The target is an HPt domain-containing protein from Erythrobacteraceae. Its binding site is a mostly helical surface, with a hydrophobic patch bordered by polar and charged residues.

Target sequence: MKGRPPVDDPIEEETDPELRALFEQRRQASLDAVDAALASHSIDAEQKQEIAELLHQVTGVAAYFGEADLGERCRVDERRLLQSADQQETRQLLEMLRPRLAGCETPPS

Starting minibinder, 78 residues: SIFKEILKILEKEVKEVIEIVEKNKGKKFYIKLDYIILLFKILKNLIEKKKKPEKIINQINFLTDDIIKVLKQLKALQ

Modelled complex:
């Protein structure tokens, strides 16, 4: 009976408004970086690395905020972005990434 | 556990930011510093809710010392 801690159940009690706001700020920073890169005529490696770092950070904390699906998608997107070799592939990845970062990429089932 | 996962991430990010400061790579430093602040706040929240043991408090104190060293290198604290 003892040792039944719900320590791995973050969804029930993790809506600290200040922490949530900091997470959303990071999410918005990722979106802003994606939009800046898409507005560029040529996406350089520095922009890719900045976006990848921001996705890495979302991945690391998303489960704490009840966004584990977003975190897994960001992990995959980070890897694909760092592996992308040409402008067209990179732009396609960023275009697909935008709705996820905007907060409403849950496919309706 | 989520606490252990966040602590592992924090330890990794602190080590990386120390390397960035030593190599003088400015923009990446600020992006990681914001992340480290978030990780500390998450750990603080988890500790306050669950009264973590003294071992964990000592581990956090070591990480705090590493961050203070980074801030001293930036001359922000002096």
């Amino acid at each position: 009976m003892k040792g039944r801690p719900p320590v791995d159940d973050p969804i029930e009690e993790e809506t600290d408004p200040e922490l949530r706001a900091l997470f959303e700020q990071r999410r918005q920073a990722s979106l802003d970086a994606v939009d800046a890169a898409l507005a560029s005529h040529s996406i350089d490696a520095e922009q890719k690395q900045e976006i990848a770092e921001l996705l890495h950070q979302v991945t690391g904390v998303a489960a704490y905020f009840g966004e584990a699906d977003l975190g897994e998608r960001c992990r995959v997107d980070e890897r694909r972005l760092l592996q992308s070799a040409d402008q067209q592939e990179t732009r396609q990845l960023l275009e697909m990434l935008r709705p996820r970062l905007a907060g409403c990429e849950t496919p309706p089932s | 556990s989520i606490f252990k996962e966040i602590l592992k991430i924090l330890e990794k990010e602190v080590k990386e930011v120390i390397e960035i400061v030593e190599k003088n790579k400015g923009k990446k430093f600020y992006i990681k510093l914001d992340y480290i602040i978030l990780l500390f706040k998450i750990l603080k929240n988890l500790i306050e809710k669950k009264k973590k043991p003294e071992k964990i408090i000592n581990q956090i104190n070591f990480l705090t010392d590493d961050i203070i060293k980074v801030l001293k290198q930036l001359k922000a604290l002096q």

The target's patch comprises Leu19, Leu22, Phe23, Val61, Tyr64 and Phe65, with Arg26, Glu53, His56 and Gln57 nearby. The starting binder meets it mainly through its second helix. All structures and binding effects here are computational estimates that only experiments could confirm. Each variant is made from the best design so far, called the parent.

What happens when the binder receives E13K and L38V? Computed binding goes down sharply, and no reliable pose emerges. In the parent, Glu13 hydrogen-bonds to target His56, while Leu38 rests against target Leu22 and Arg26. The shorter valine may fall short of these partners, but the charge reversal could also be responsible.

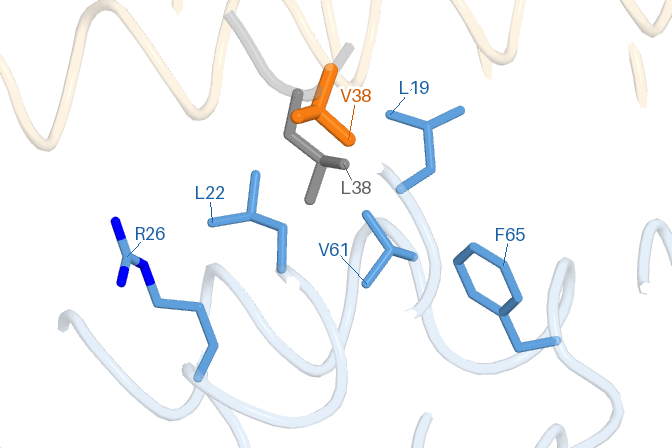
L38V near target Leu19, Leu22 and Arg26, with the old side chain gray, the new one orange and target residues blue. Here and below, any dashes link polar atoms that lie close in one sampled model; the text goes by what most predictions agree on, which may be fewer bonds.

How does the combination of L38F and L74Y fare? It comes out far ahead in the prediction and becomes the parent. Phe38 keeps leucine's contacts with target Leu22 and Arg26 and extends to Leu19, Phe23, Val61 and Phe65. Target Arg26 also gains a salt bridge with binder Asp34 and packing from binder Tyr35. Position 74, on the binder's third helix, makes no lasting target contact before or after. A ring that fills the hydrophobic patch is therefore the likelier cause, although the mutations are not tested separately.

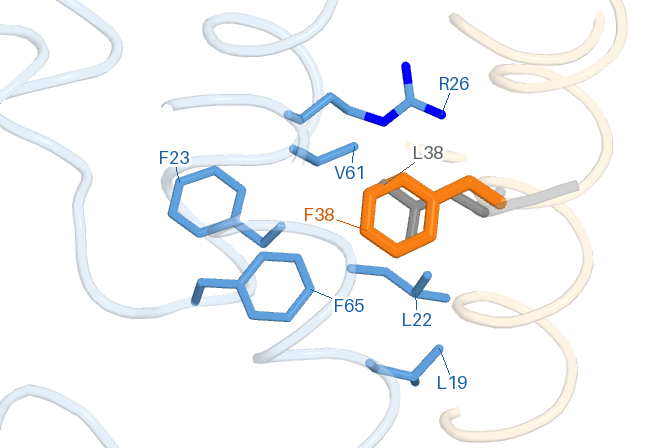
L38F among target Leu19, Leu22, Phe23, Arg26, Val61 and Phe65.

What do K32G and I42F do together? Predicted affinity falls steeply. Gly32 trades lysine's salt bridge with target Glu53 for a backbone hydrogen bond. Phe42 retains isoleucine's contacts with target Val61, Tyr64 and Phe65 and adds Leu19, but the binder shifts, gaining contacts through its Tyr30 and losing others along its first helix. The ring may be too bulky here, and glycine may loosen the second helix.

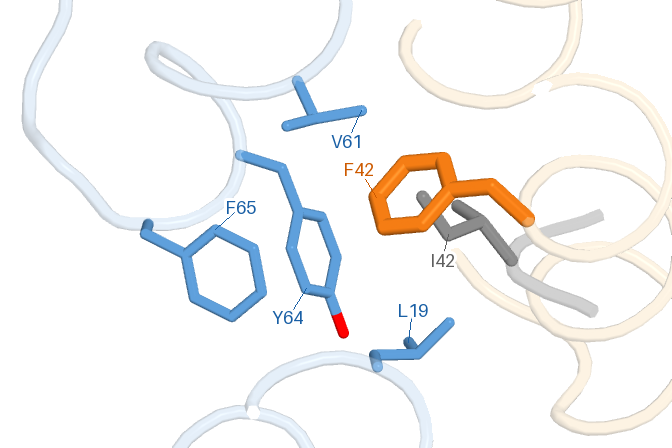
I42F beside target Leu19, Val61, Tyr64 and Phe65.

How does a variant with I2M and K27R compare? It underperforms in silico. Met2, on the first helix, adds target Ala63 to the existing Tyr64 contact, and Arg27 reaches target Glu46 where lysine had no stable partner. Meanwhile, binder Phe38 loses target Leu19 and Val61, and binder Lys41 also loses Leu19. Gains at the edge seem not to repay looser packing at the center.

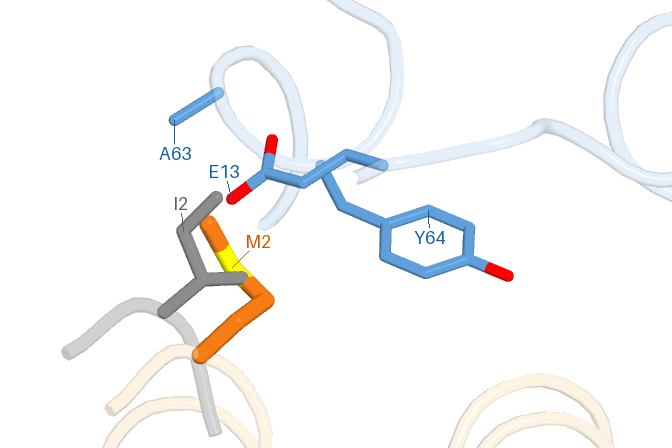
I2M near target Ala63 and Tyr64.

What follows from Y35L and N45K? The pair is computed to be strongly unfavorable, and the binder cannot be placed with confidence. The parent's Tyr35 lies against target Arg26, Gln57 and Val61 and hydrogen-bonds to the Gln57 backbone, which a leucine side chain cannot do. Its Asn45 touches target Leu19 and hydrogen-bonds to Tyr64. Disruption at either position could explain the result.

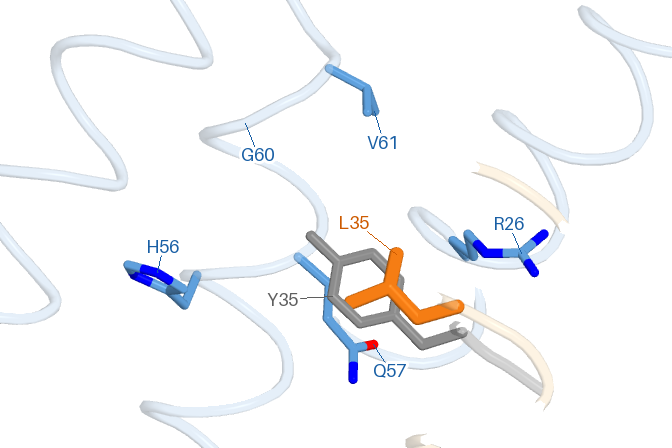
Y35L with target Arg26, Gln57 and Val61.

Where do I31N and I42A leave the design? It comes out far behind in the prediction, without a dependable pose. The parent's Ile31 only grazes target Glu53 and Gln57, whereas its Ile42 sits against target Val61, Tyr64 and Phe65. Alanine removes most of that hydrophobic side chain, a plausible cause, though the polar Asn31 may contribute.

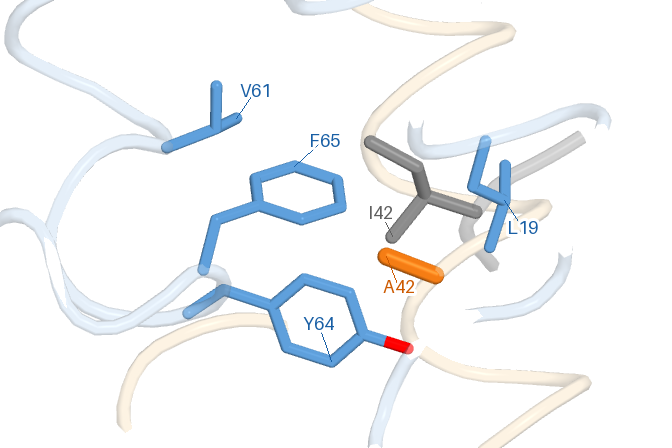
I42A facing target Val61, Tyr64 and Phe65.

What is the effect of F38L, I42V and K51Q? Computed binding drops a long way, and the bound arrangement is uncertain. Binder Lys51 lies in a loop with no regular target contact. The other mutations both shrink side chains that cover the hydrophobic patch, probably leaving it underfilled.

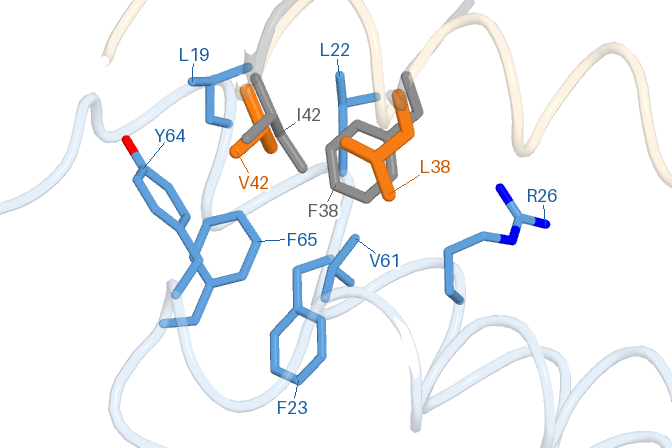
F38L and I42V against target Leu19, Leu22, Phe23, Val61, Tyr64 and Phe65.

How does the binder respond to K27L and F38Y? Predicted affinity falls. Leu27 merely brushes target Glu46. Tyr38 keeps most of phenylalanine's contacts and hydrogen-bonds to the backbone of target Leu19 and Phe23, but no longer packs against Phe23. Binder Tyr35 loses target Arg26, and binder Lys41 loses target Leu19. Fitting a hydroxyl into this nonpolar patch may cost more than its hydrogen bonds return.

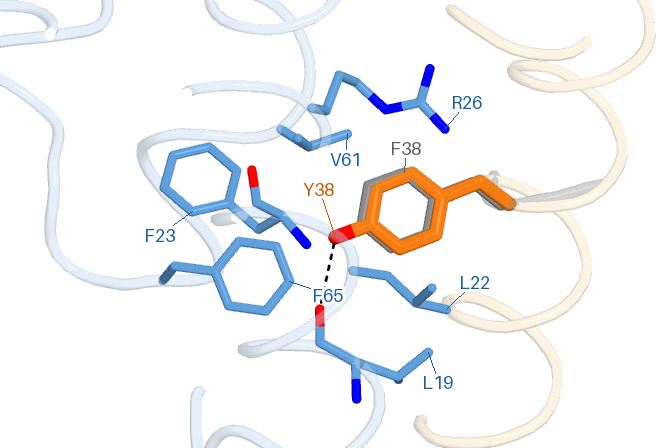
F38Y among target Leu19, Leu22, Phe23 and Arg26.

What comes of pairing D34W with I42F? The variant underperforms heavily in silico and has no trustworthy pose. Tryptophan cannot reproduce the salt bridge from binder Asp34 to target Arg26. Phe42 again accompanies a large loss, which suggests crowding, but each time a salt bridge is removed alongside it.

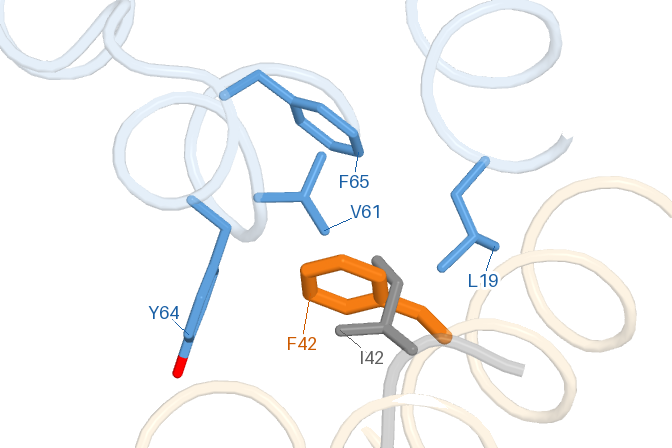
I42F shown with target Leu19, Val61, Tyr64 and Phe65.

What about K28L, D34N and I42L? Together they are computed to be unfavorable. Leu28 exchanges a faint contact with target Gln49 for packing against Glu53. Neutral Asn34 preserves the backbone hydrogen bond to target Arg26 but loses the salt bridge. Leu42 keeps target Phe65 and gains Leu19 while giving up Val61 and Tyr64, and binder Tyr35 also loses some packing. Both the charge at 34 and the side-chain shape at 42 may matter.

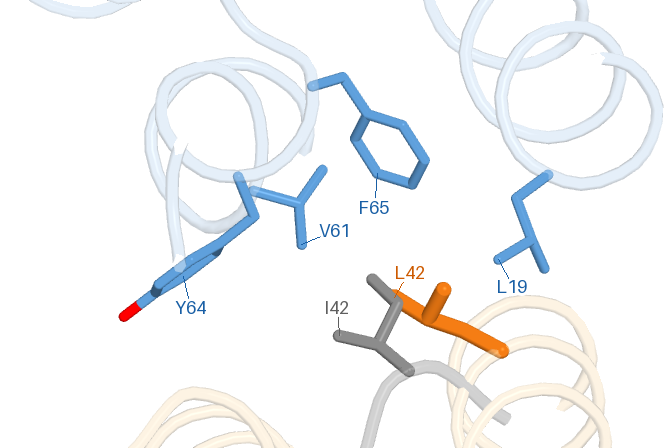
I42L next to target Leu19, Val61, Tyr64 and Phe65.

Which way do Y35Q and N61K move the prediction? Computed binding goes far down, with no clear placement on the target. Binder Asn61, on the third helix, has no consistent target partner, so suspicion falls on position 35. Glutamine can form hydrogen bonds but lacks the broad ring that tyrosine lays against target Arg26, Gln57 and Val61.

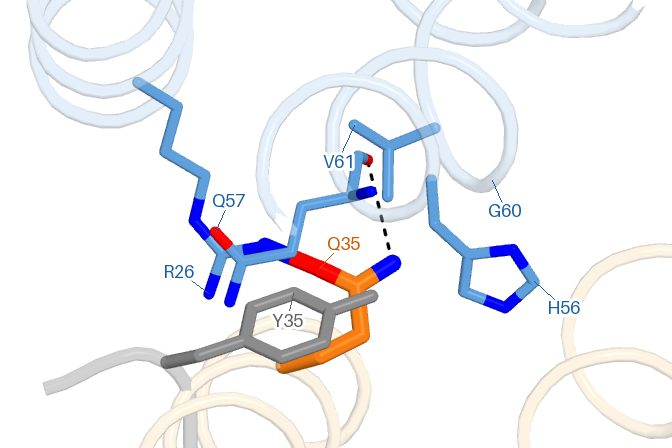
Y35Q near target Arg26, Gln57 and Val61.

How do F38W and K49F affect the design? It lands well behind the parent in the prediction. Trp38 retains most of phenylalanine's partners but loses target Leu19. Binder Asp34 loses its backbone hydrogen bond to target Arg26, and binder Tyr35 parts from target Arg26 and Val61, as though the larger ring displaces its neighbors. Phe49 also forfeits lysine's hydrogen bond to the backbone of target Glu14.

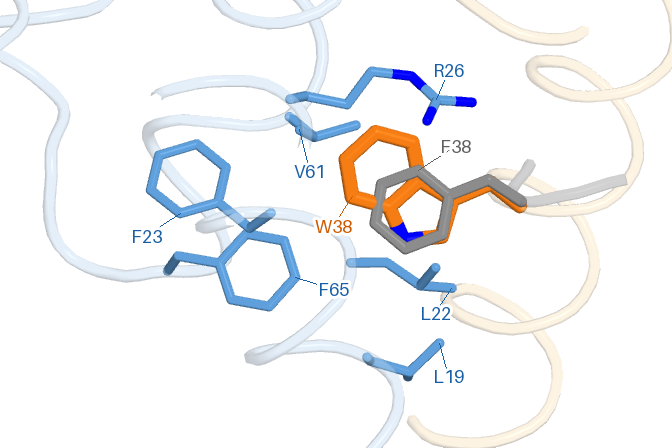
F38W surrounded by target Leu19, Leu22, Phe23, Arg26, Val61 and Phe65.

What results from E13I, N45V and F62K? This variant outperforms the parent in silico, and all three mutations are carried forward. Ile13 gives up glutamate's hydrogen bond to target His56 but removes a negative charge near target Glu53. Val45 loses asparagine's hydrogen bond to target Tyr64 and only skims that residue and Leu19. Lys62, where phenylalanine had no stable contact, lies against target Gly60 and hydrogen-bonds to its backbone.

The pose also shifts: first-helix contacts disappear, while third-helix Asp66 packs against and hydrogen-bonds to target His56, despite approaching the like-charged Glu53. Engaging the third helix may explain the gain, but no single mutation can be credited.

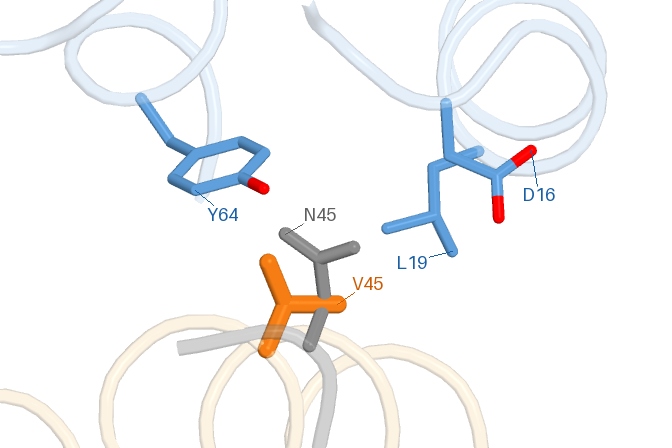
N45V beside target Asp16, Leu19 and Tyr64.

What happens with Y35F and V45N? Predicted affinity falls sharply, and no convincing pose is found. In this parent, Tyr35 rests against target Gln57, and phenylalanine removes only its hydroxyl. Asn45 restores the starting residue near target Leu19 and Tyr64. The parent's contacts do not explain so large a loss.

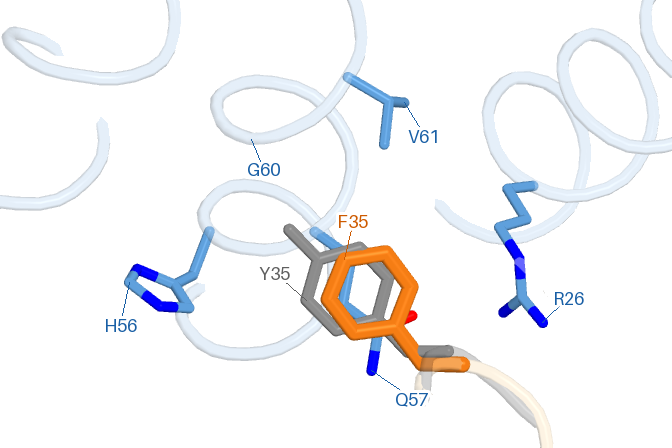
Y35F with target Arg26, Gln57 and Val61.

And how do V21I, Y35F and V45N fare together? They are computed to be highly unfavorable, again leaving the pose unresolved. Binder Val21 has no persistent target contact, and enlarging it on the first helix does not offset the other two mutations.

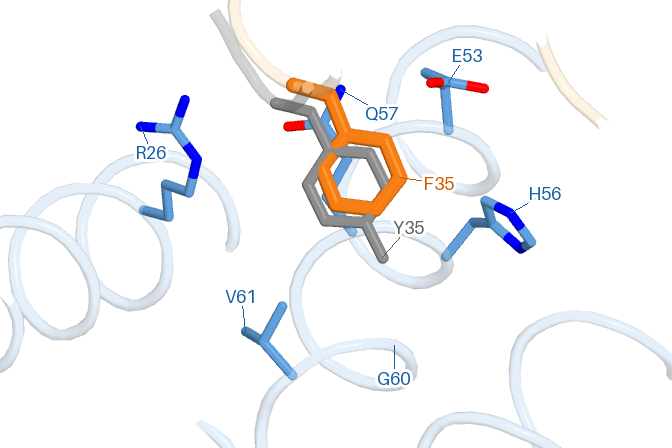
Y35F near target Arg26, Glu53, His56 and Gln57.

What does the set I42V, V45N and K49N do? Computed binding goes down. Val42 holds on to target Tyr64 but loses Val61, Asn49 drops a light contact with target Glu14, and binder Ile31 loses its backbone hydrogen bond to target Gln57. Asn45 regains the hydrogen bond to target Tyr64 and packs against it and Leu19, apparently without making up the difference.

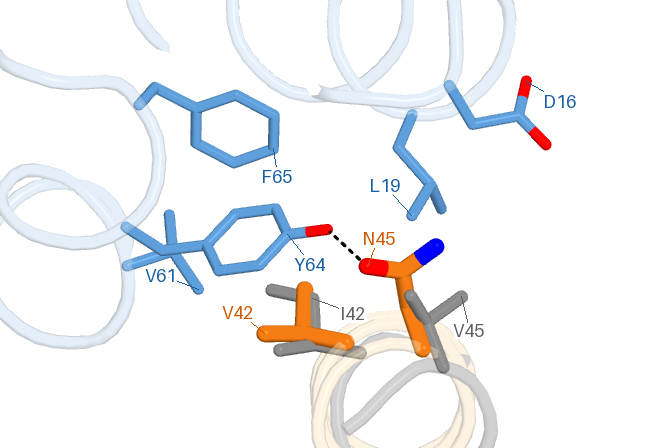
I42V and V45N facing target Leu19, Val61, Tyr64 and Phe65.

How does a variant carrying Y35F and L39Q perform? It comes out behind in the prediction. Phe35 keeps target Gln57 and adds Arg26 and Val61, so lost ring contacts are not the explanation. Gln39 gives up leucine's slight contact with target Val61, and binder Asp66 stops packing against target His56. Either the missing hydroxyl or a polar residue beside the hydrophobic patch could be at fault.

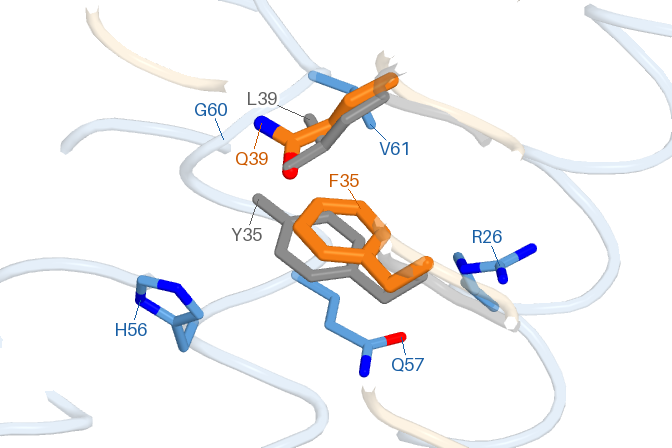
Y35F and L39Q near target Arg26, His56, Gln57 and Val61.

What is the outcome of Y35F with T64S? The variant underperforms by a wide margin in silico, with no well-defined complex. Binder Thr64 makes no sustained target contact, although serine could affect the third helix itself. Every variant containing Y35F loses ground, suggesting that the hydroxyl matters, but that mutation never appears alone.

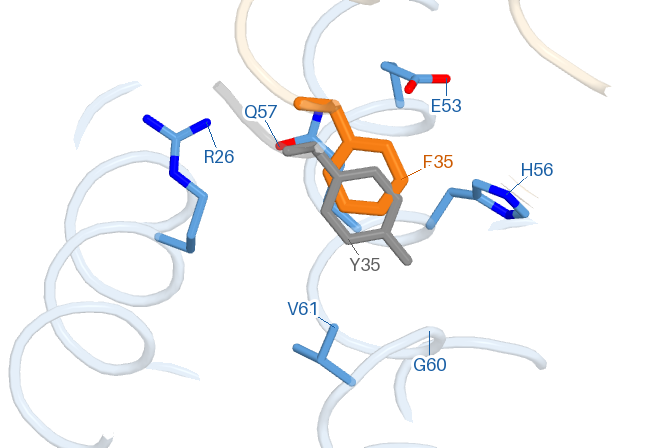
Y35F alongside target Arg26, Gln57, Gly60 and Val61.

Where do I42V and K69L take the design? Predicted affinity falls. Val42 again keeps target Tyr64 and loses Val61. Leu69 just brushes target His56, whereas lysine hydrogen-bonds to it and forms a salt bridge with target Glu53. Binder Tyr35 gains a hydrogen bond to the target's Gln57 backbone and binder Asp66 is no longer close to Glu53, but these changes seem insufficient to compensate.

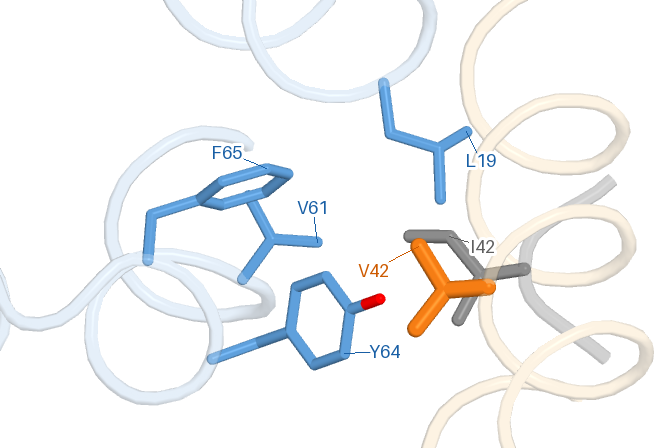
I42V beside target Val61, Tyr64 and Phe65.

The best design overall carries E13I, L38F, N45V, F62K and L74Y. It comes out far ahead of the starting binder in the prediction, with a confidently modelled interface.

Final sequence: SIFKEILKILEKIVKEVIEIVEKNKGKKFYIKLDYIIFLFKILKVLIEKKKKPEKIINQINKLTDDIIKVLKQYKALQ

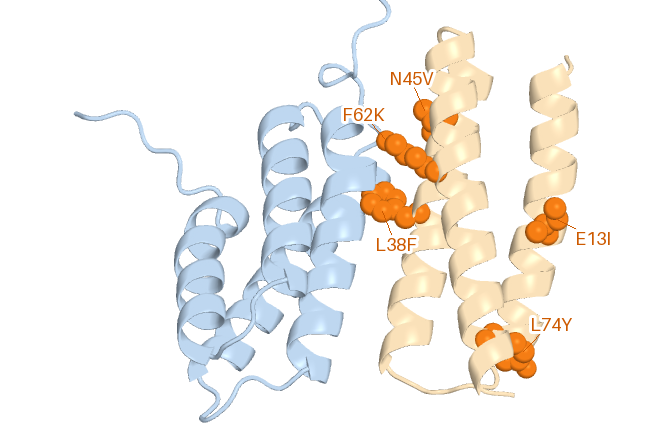
The final complex, with the target pale blue, the binder pale orange and side chains that differ from the start as orange spheres.

The predictions favor a binder whose second helix fits the target's hydrophobic patch closely, though each positional preference is inferred from mutations made in combination. Phenylalanine is favored at binder position 38, where it spans target Leu19, Leu22, Phe23, Arg26, Val61 and Phe65. Isoleucine is favored at 42, against target Val61 and Tyr64, and tyrosine at 35, against target Gln57.

Around that center, the favored design pairs binder Asp34 with target Arg26, and binder Lys32 and Lys69 with target Glu53. Its third helix supplies hydrogen bonds from Lys62 to the target's Gly60 backbone and from Asp66 and Lys69 to target His56. In that pose, valine serves at binder position 45, and first-helix contacts appear dispensable.

The predictions argue against smaller, larger or more polar side chains at binder position 38, against replacing Ile42 or Tyr35 even with close relatives, and against removing the salt bridges. Added contacts at the rim are not expected to help if they loosen the packing at the center.